The binder covers a patch of β-strands on CheW, a chemotaxis protein from Photobacterium, along with a short helical stretch and neighbouring loops. Valine, isoleucine and methionine side chains make part of this surface hydrophobic, with glutamates, arginines and other polar residues among and around them.

Target sequence: MKPEKIEDANSANEQIQWVTFNLENEIYGINVMDIQEVLRLSEIADVPGAPDFVMGIINLRGKVVTVIDTRKCFNLDSATITDNSRIMIVESADNVLGLLVDSVAEVIYLNRSQIDRAPKVGADENTMLIEGVAKLDDNIIILCNIENLLAKDEYKELTNLE

Starting design, a helical minibinder of 92 residues: SKERKEIARKLREEATALAVLAYRGVRELKKDGKLSEDAIEDFIKLYGEVKKEFNLTEEQLFLIAKGKMNPEAKEVYLELAEKYREWVKENQ

Backbone model:
């Protein structure tokens, strides 16, 4: 029996587990370790005067959590809520946020070699929302860095709502 | 049928949600050395709801969820499932 090297090799097998979710007809992934939980749709309370990327707020175990229209983060048309809609609870830039997504699909396993990282061009913080892409079967999965979900001024706007 | 496919899809989505909670537990154990009360309560609630809604045994649900978890997450899932069984006994 091999000692610690086997554990490091297996855990450092460079496999990262990603939760996949859908926005329109595209498949996205977020590192499973960045997600706190996935909620069934609940009533989202409107917040008058909130920015257009904010859907509203929910009550999560007595805590107020801001729910983001994730489609807006990717310059897509506003969300259409259905029975498949889910709210992924994440922590991004020291904020606990709900991400409204069209659906949540699977947990997939990717090695770093399966990821085509996005090339950097100039000032690249906005391009760093997308870390890269992976091919799974016949689908492209857009891999996201949750820390860059919103611009800095958008995070400041969330503080004003609190 | 379409109805069966839709039910299976919904169940797989709920199993993904349970796997996410197991991965949160992995993170908590590495950082804090223990599972938080929130992690246990969230799992117990969802686990019970999914089992009831889909009329599943614990074994059936694990067979559906296990492919979504690495070995560490499976260990946490099983620990959380034991917490669920303890909770059920205490509330009977």
């Amino acid at each position: 029996m091999k000692p610690e090297k086997i554990e490091d090799a297996n855990s450092a097998n460079e496999q990262i587990q990603w939760v996949t979710f859908n926005l329109e007809n595209e498949i996205y992934g977020i590192n499973v370790m960045d997600i706190q939980e996935v909620l069934r749709l609940s009533e989202i309370a409107d917040v008058p005067g909130a920015p257009d990327f904010v859907m509203g707020i929910i009550n999560l175990r007595g805590k107020v959590v801001t729910v983001i229209d994730t489609r807006k983060c990717f310059n897509l048309d506003s969300a259409t809520i259905t029975d498949n809609s889910r709210i992924m609870i994440v922590e991004s830039a020291d904020n606990v946020l709900g991400l409204l997504v069209d659906s949540v699909a699977e947990v997939i396993y990717l090695n770093r070699s399966q990821i085509d990282r996005a090339p950097k061009v100039g000032a690249d913080e906005n391009t760093m929302l997308i870390e890269g892409v992976a091919k799974l079967d016949d689908n492209i999965i857009i891999l996201c860095n949750i820390e860059n979900l919103l611009a800095k001024d958008e995070y400041k706007e969330l503080t004003n709502l609190e | 049928s379409k109805e069966r496919k839709e039910i299976a899809r919904k169940l797989r989505e709920e199993a993904t949600a349970l796997a996410v909670l197991a991965y949160r537990g992995v993170r908590e154990l590495k950082k804090d050395g223990k599972l938080s009360e929130d992690a246990i309560e969230d799992f117990i609630k969802l686990y019970g709801e999914v089992k009831k809604e889909f009329n599943l045994t614990e074994e059936q649900l694990f067979l559906i969820a296990k492919g979504k978890m690495n070995p560490e997450a499976k260990e946490v899932y099983l620990e959380l499932a034991e917490k669920y069984r303890e909770w059920v006994k205490e509330n009977q």

All structures and binding effects here are computed predictions rather than experimental measurements. In the starting model, binder helix 1 lies across the patch, helix 2 faces target Arg40 and Arg61, and the end of helix 3 and the following loop meet target Glu106, Val107 and Tyr109. Each trial modifies the parent, meaning the best design so far, and is compared with it. Residues belong to the binder unless marked as the target's.

## Trial 1: Ile64His

Should the binder carry Ile64His, its affinity for the target is predicted to rise. Position 64, in helix 3, has no lasting contact with CheW as either isoleucine or the more polar histidine. Elsewhere, Thr16 stops resting against target Glu106, so the contacts do not explain the gain. His64 is carried forward.

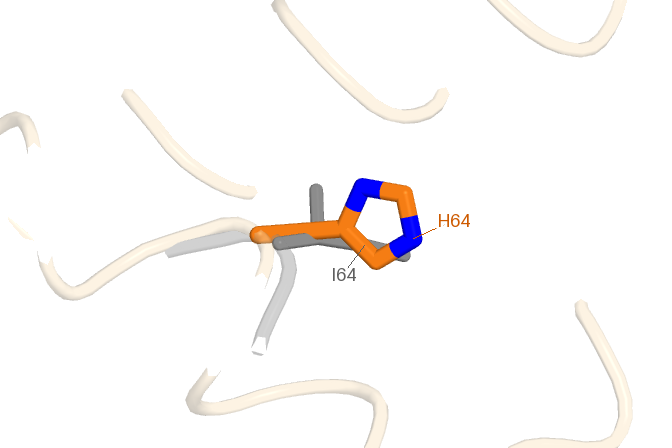
Ile64His, with no target residue near enough to draw; close-ups show the old side chain in gray, the new one in orange and any target residues in blue. Throughout, dashed lines are the polar contacts of just the one model drawn; some don't hold up in repeat predictions, and the text doesn't count them.

## Trial 2: Arg9Lys + Asp32Asn

Arg9Lys + Asp32Asn is predicted to be roughly affinity-neutral. Arg9, in helix 1, hydrogen-bonds to target Asn84, whereas the shorter lysine keeps the charge but only grazes that residue. Position 32, further along the helix, stays out of steady contact in both forms. The bond from Arg9 therefore seems to contribute little. The parent is unchanged.

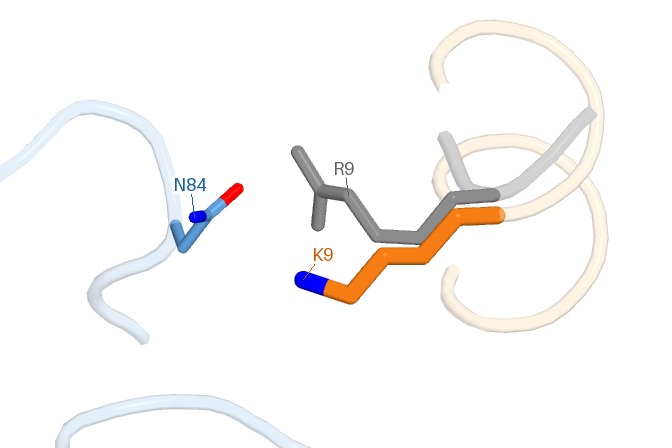
Arg9Lys beside target Asn84.

## Trial 3: Arg27Met

Following Arg27Met, predicted affinity decreases relative to the parent. Arg27, in helix 1, lies against target Met33 and hydrogen-bonds to the backbone of target Met33 and Ile35. Methionine cannot donate such bonds from its side chain and only brushes target Met33. Losing both the polar anchoring and the close packing probably accounts for the drop, and Arg27 stays.

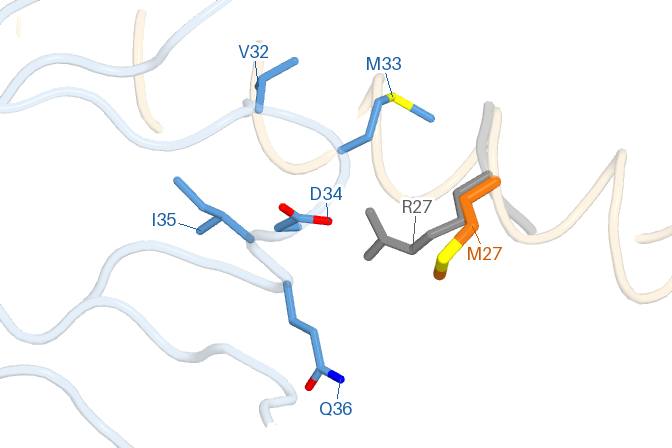
Arg27Met with the target segment from Val32 to Gln36.

## Trial 4: Leu63Gln + Lys68Phe

With Leu63Gln + Lys68Phe introduced, computed affinity rises. Both positions are in helix 3, but 63 makes no steady contact before or after. Lys68 forms a salt bridge with target Glu106 and leans on target Val107; phenylalanine gives up the bridge and lies against both residues. In helix 1, Lys10 gains a hydrogen bond to target Asn84, and Glu13 settles against target Arg86 and Val104.

A broad ring covering the strand may be worth more than a charge pair that competes with water, though this trial alone cannot divide the credit. Both substitutions join the parent.

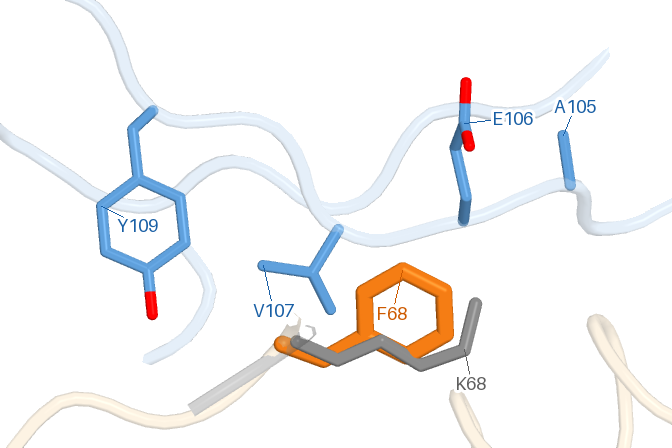
Lys68Phe with target Ala105, Glu106, Val107 and Tyr109.

## Trial 5: Tyr23Lys + Asn70Lys

Against the parent, Tyr23Lys + Asn70Lys is predicted to bind far more weakly. Tyr23, in helix 1, nestles against target Gln17, Val32 and Met33. Asn70, in the loop after helix 3, hydrogen-bonds to target Gln17 and, through its backbone, to target Tyr109. The variant cannot be placed reliably on CheW, so its contacts are unknown. Lysine plausibly suits the tyrosine's partly hydrophobic site poorly, but either substitution could be responsible. Neither is kept.

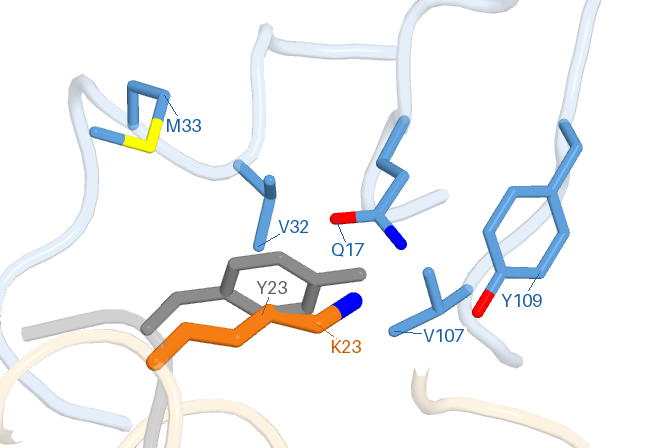
Tyr23Lys with target Gln17, Val32, Met33, Val107 and Tyr109.

## Trial 6: Tyr23Leu + Arg27Lys

Should the binder carry Tyr23Leu + Arg27Lys, its affinity is expected to fall sharply. Leu23 still meets target Val32 and Met33 but no longer reaches target Gln17. Lys27 keeps the packing and backbone hydrogen bond at target Met33 but loses the bond to target Ile35.

Nearby, Val20 parts from target Val38 and Leu21 from target Glu37, while the Phe68 backbone gains a bond to target Gln17. This suggests that helix 1 sits less snugly, and that preserving hydrophobicity and charge is not enough when the shapes change. The parent stands.

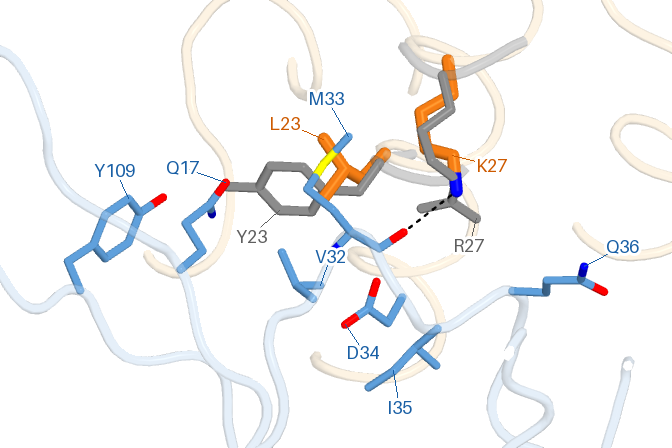
Tyr23Leu + Arg27Lys with target Gln17, Val32 to Gln36, and Tyr109.

## Trial 7: Tyr23Ile + Arg27Tyr

The prediction for Tyr23Ile + Arg27Tyr is strongly affinity-reducing. No trustworthy bound arrangement emerges, so any explanation rests on chemistry. The β-branched isoleucine lacks the reach and flat face that Tyr23 offers target Gln17, Val32 and Met33. Tyrosine at 27 is unlikely to reproduce arginine's bonds to the target backbone. Both substitutions are dropped.

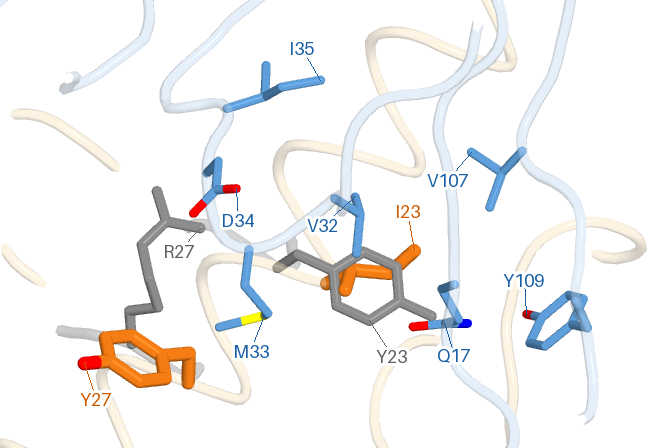
Tyr23Ile + Arg27Tyr with target residues including Gln17, Val32, Met33 and Ile35.

## Trial 8: Arg24Glu + Glu49Gln

After Arg24Glu + Glu49Gln, modelled affinity decreases greatly from the parent's. Arg24, in helix 1, rests on target Gln36 and forms a salt bridge with target Glu37, although it lies near the like charge of target Arg61. Glu49, in helix 2, pairs with target Arg40.

The variant docks differently: Glu24 touches target Met128 and hydrogen-bonds to the backbone of target Leu129 and Ile130, while Gln49 has no steady partner. Repulsion between Glu24 and target Glu37, together with the lost salt bridges, may disfavour the original arrangement. The parent is retained.

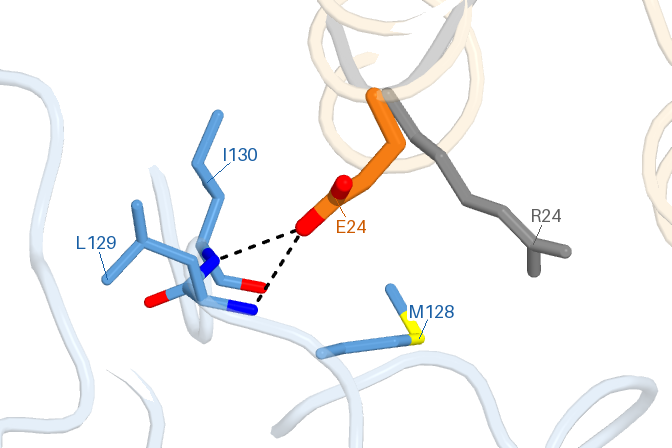
Arg24Glu with target Met128, Leu129 and Ile130, the old binder superimposed on the new pose.

## Trial 9: Val20Leu + Asp38Glu

Val20Leu + Asp38Glu is much weaker than the parent in predicted binding. Val20, midway along helix 1, fits against target Ile35, Glu37 and Val38, and Asp38 in helix 2 forms a salt bridge with target Arg61. Each substitution keeps the chemistry and adds a carbon, yet the variant has no dependable placement. Crowding at position 20 is a reasonable guess, although the longer acid may also matter. Neither is adopted.

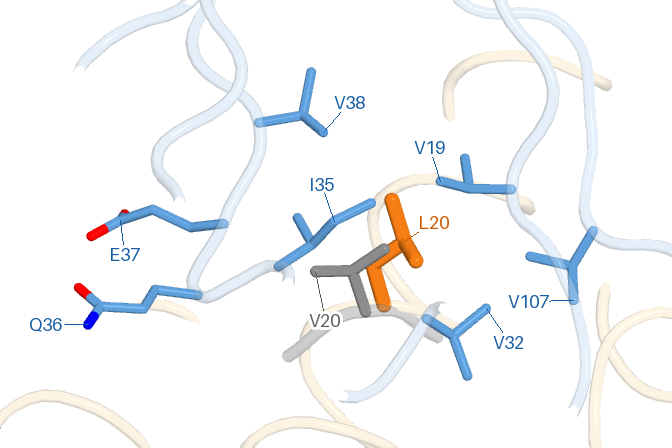
Val20Leu among target residues including Val19, Ile35, Glu37 and Val38.

## Trial 10: Thr16Gly

With Thr16Gly in place, predicted affinity falls steeply. In the parent, this helix 1 threonine hydrogen-bonds to the backbone of target Ala105 and touches target Glu106. Glycine leaves only a marginal contact with target Val107. Hydrogen bonds from Lys10 to target Asn84 and from the Gly67 backbone to target Tyr109 also disappear, as does the packing of Arg12 against target Glu106.

Here the loss traces to one position. Threonine's hydroxyl probably pins the helix to the target strand, and glycine may also loosen the helix itself. Thr16 stays.

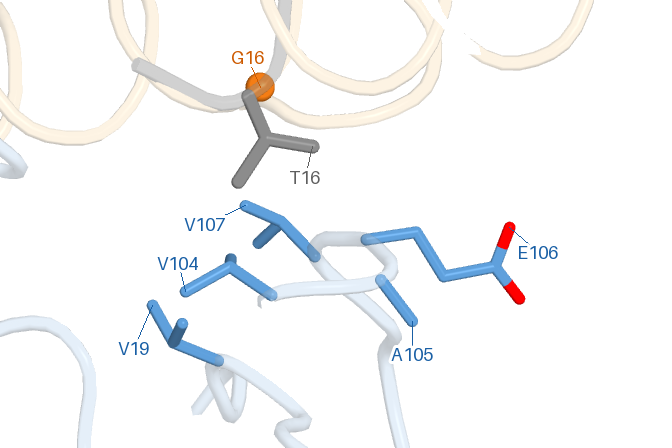
Thr16Gly with target Val19 and Val104 to Val107.

## Trial 11: Arg9Gln + Val20Lys

Should the binder carry Arg9Gln + Val20Lys, a large fall in affinity is predicted. The modelled complex is too uncertain to show new contacts. Arg9's bond to target Asn84 appears dispensable in trial 2, which points suspicion at position 20, where a long, charged side chain replaces a valine tucked against target Ile35 and Val38. That remains an inference, since Val20Lys is not tested alone. The pair is discarded.

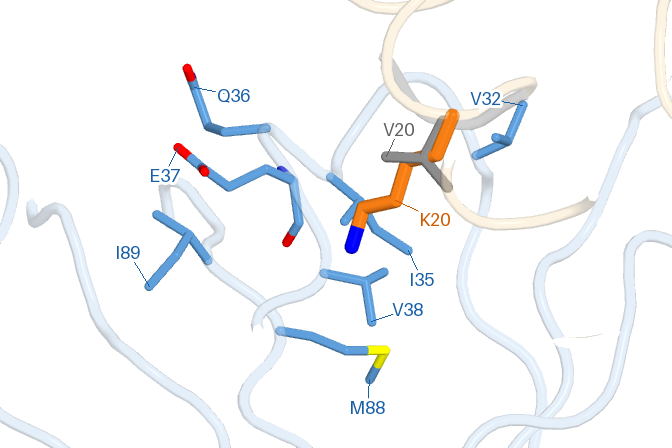
Val20Lys, with the variant overlaid on the earlier design's pose, near target Val32, Ile35 to Val38, Met88 and Ile89.

## Trial 12: Arg24Gln + Glu53Asp

Arg24Gln + Glu53Asp is computed to be strongly affinity-reducing. Gln24 still lies against target Gln36 and removes the like charge near target Arg61, but it forfeits the salt bridge to target Glu37. In helix 2, Asp53 preserves the bridge to target Arg40. Thr16 gains contact with target Val107, while Arg12 leaves target Glu106 and Gly67 loses its backbone bond to target Tyr109.

As in trial 8, the missing pairing with target Glu37 is a likely contributor, though neither trial isolates it. The parent carries on.

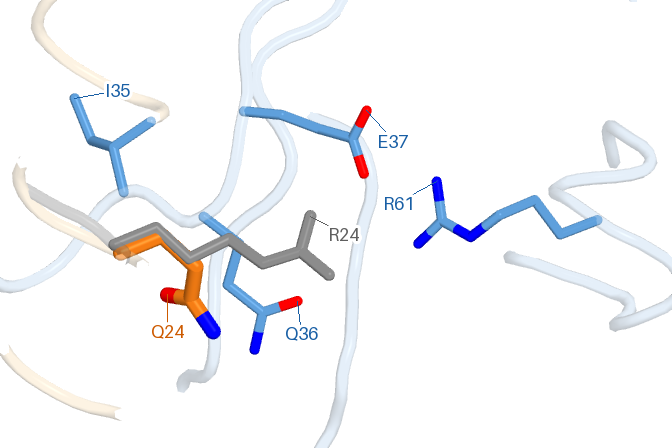
Arg24Gln with target Ile35, Gln36, Glu37 and Arg61.

## Trial 13: Ala65Leu + Leu78Lys

Following Ala65Leu + Leu78Lys, predicted affinity increases over the parent's. Neither position 65 in helix 3 nor position 78 in helix 4 holds a steady contact with CheW, before or after. Elsewhere, Thr16 now packs against target Val104 and Asn70 against target Gln17, while Lys10 loses its bond to target Asn84. An adjustment within the binder's fold is possible, but no direct contact explains the gain. Both substitutions are carried forward.

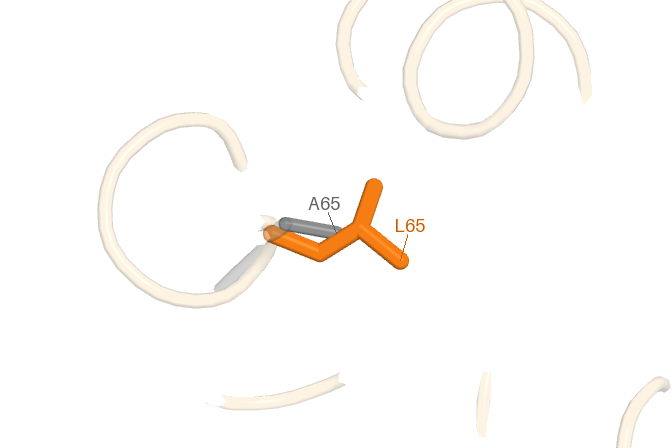
Ala65Leu, with no target residue close enough to be shown.

## Trial 14: Phe68Lys

With Phe68Lys introduced, modelled affinity falls. The restored lysine regains its salt bridge to target Glu106 and still touches target Val107. Arg12 also pairs with target Glu106, and Val26 and Asp38 gain packing against target Met33 and Arg61, respectively. However, Glu13 separates from target Val104 and Thr16 from target Val19.

This reversal isolates position 68 and supports a role for phenylalanine in the gain of trial 4. Covering this strand appears more useful than pairing with its charge, and Phe68 remains.

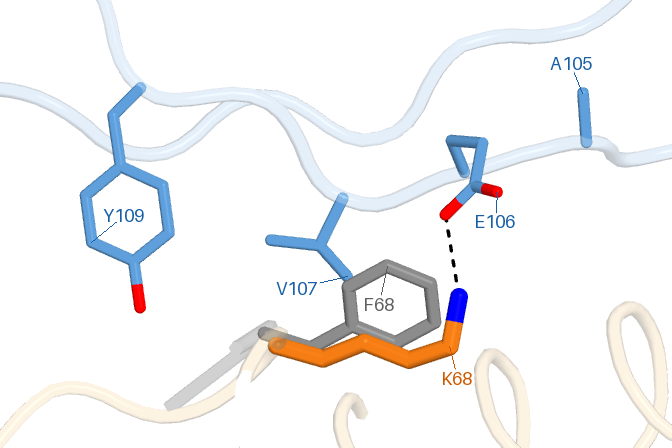
Phe68Lys with target Ala105, Glu106, Val107 and Tyr109.

## Trial 15: Ala17Val

Ala17Val and the parent are about equivalent in predicted affinity. Both side chains reach from helix 1 to target Val38, and Asp38 picks up packing against target Arg61. The site seems to have room for a slightly larger hydrophobic group without rewarding it. The parent keeps Ala17.

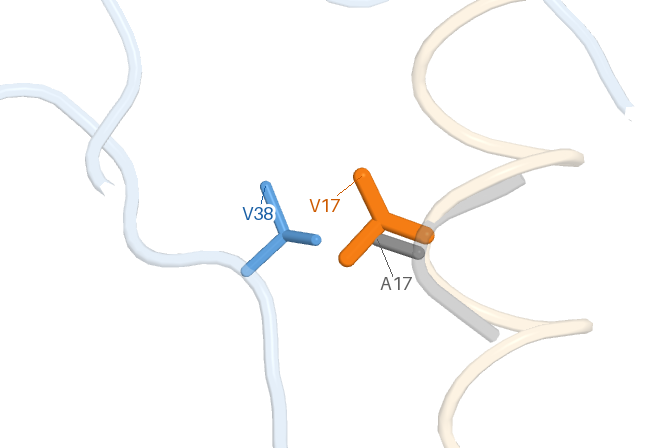
Ala17Val beside target Val38.

## Trial 16: Ala19Ile + Phe68Ser

Should the binder carry Ala19Ile + Phe68Ser, its affinity is expected to fall. In helix 1, Ile19 packs against target Val107, which alanine only skims. Ser68 touches the same valine and hydrogen-bonds to its backbone, but gives up the ring's contact with target Glu106. Also lost are the contacts of Arg12 with target Glu106 and Leu21 with target Glu37, and the bridge from Glu49 to target Arg40.

The result fits a preference for a large nonpolar face at 68, although the bulkier Ile19 could also disturb the fit. Neither substitution is kept.

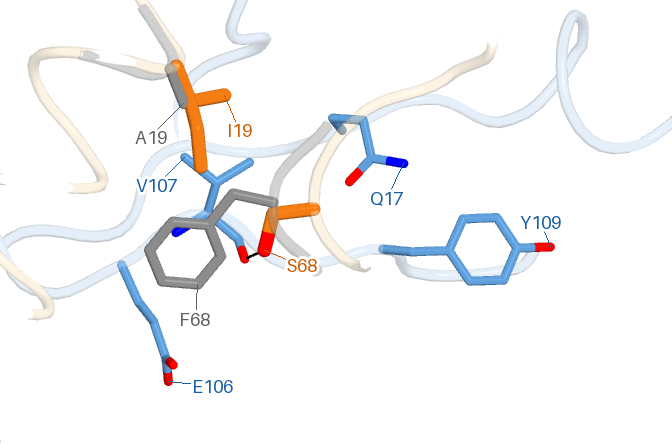
Ala19Ile + Phe68Ser with target Gln17, Glu106, Val107 and Tyr109.

## The resulting design

The best design is that of trial 13, which carries Leu63Gln + Ile64His + Ala65Leu + Lys68Phe + Leu78Lys. It is predicted to bind far better than the starting design, and its interface is modelled with confidence.

Final sequence: SKERKEIARKLREEATALAVLAYRGVRELKKDGKLSEDAIEDFIKLYGEVKKEFNLTEEQLFQHLKGFMNPEAKEVYKELAEKYREWVKENQ

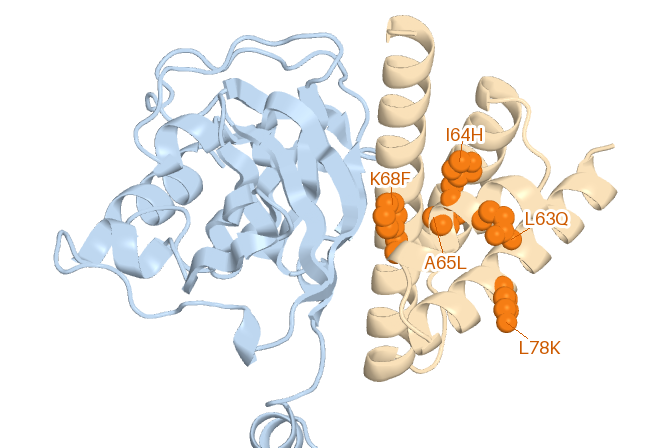
The final complex, with the target in pale blue, the binder in pale orange and side chains that differ from the start as orange spheres.

## What CheW wants from a binder

The predictions favour a closely fitted helix 1 whose side chains can hydrogen-bond to the target backbone. Single substitutions support a small hydroxyl-bearing threonine at 16, facing target Ala105, and arginine at 27, beside target Met33, although the final model shows only packing for Arg27. Paired substitutions suggest a compact valine at 20, an aromatic tyrosine at 23 and a positive arginine at 24, opposite target Glu37. Positions 9 and 17 tolerate the conservative changes tried.

Around this helix, the favoured design sets helix 2 acids against target Arg40 and Arg61, and bonds the backbone of Met69 and Asn70 to target Tyr109. At 68, a phenylalanine covering target Glu106 and Val107 is preferred to a salt-bridging lysine. The other retained substitutions make no steady target contact, so positions away from the interface are also worth exploring.

The predictions argue against glycine at 16, methionine at 27 and losing the ring at 68. With less certainty about individual causes, they also disfavour extra length or charge at 20, non-aromatic residues at 23, and neutralising or reversing the charge at 24.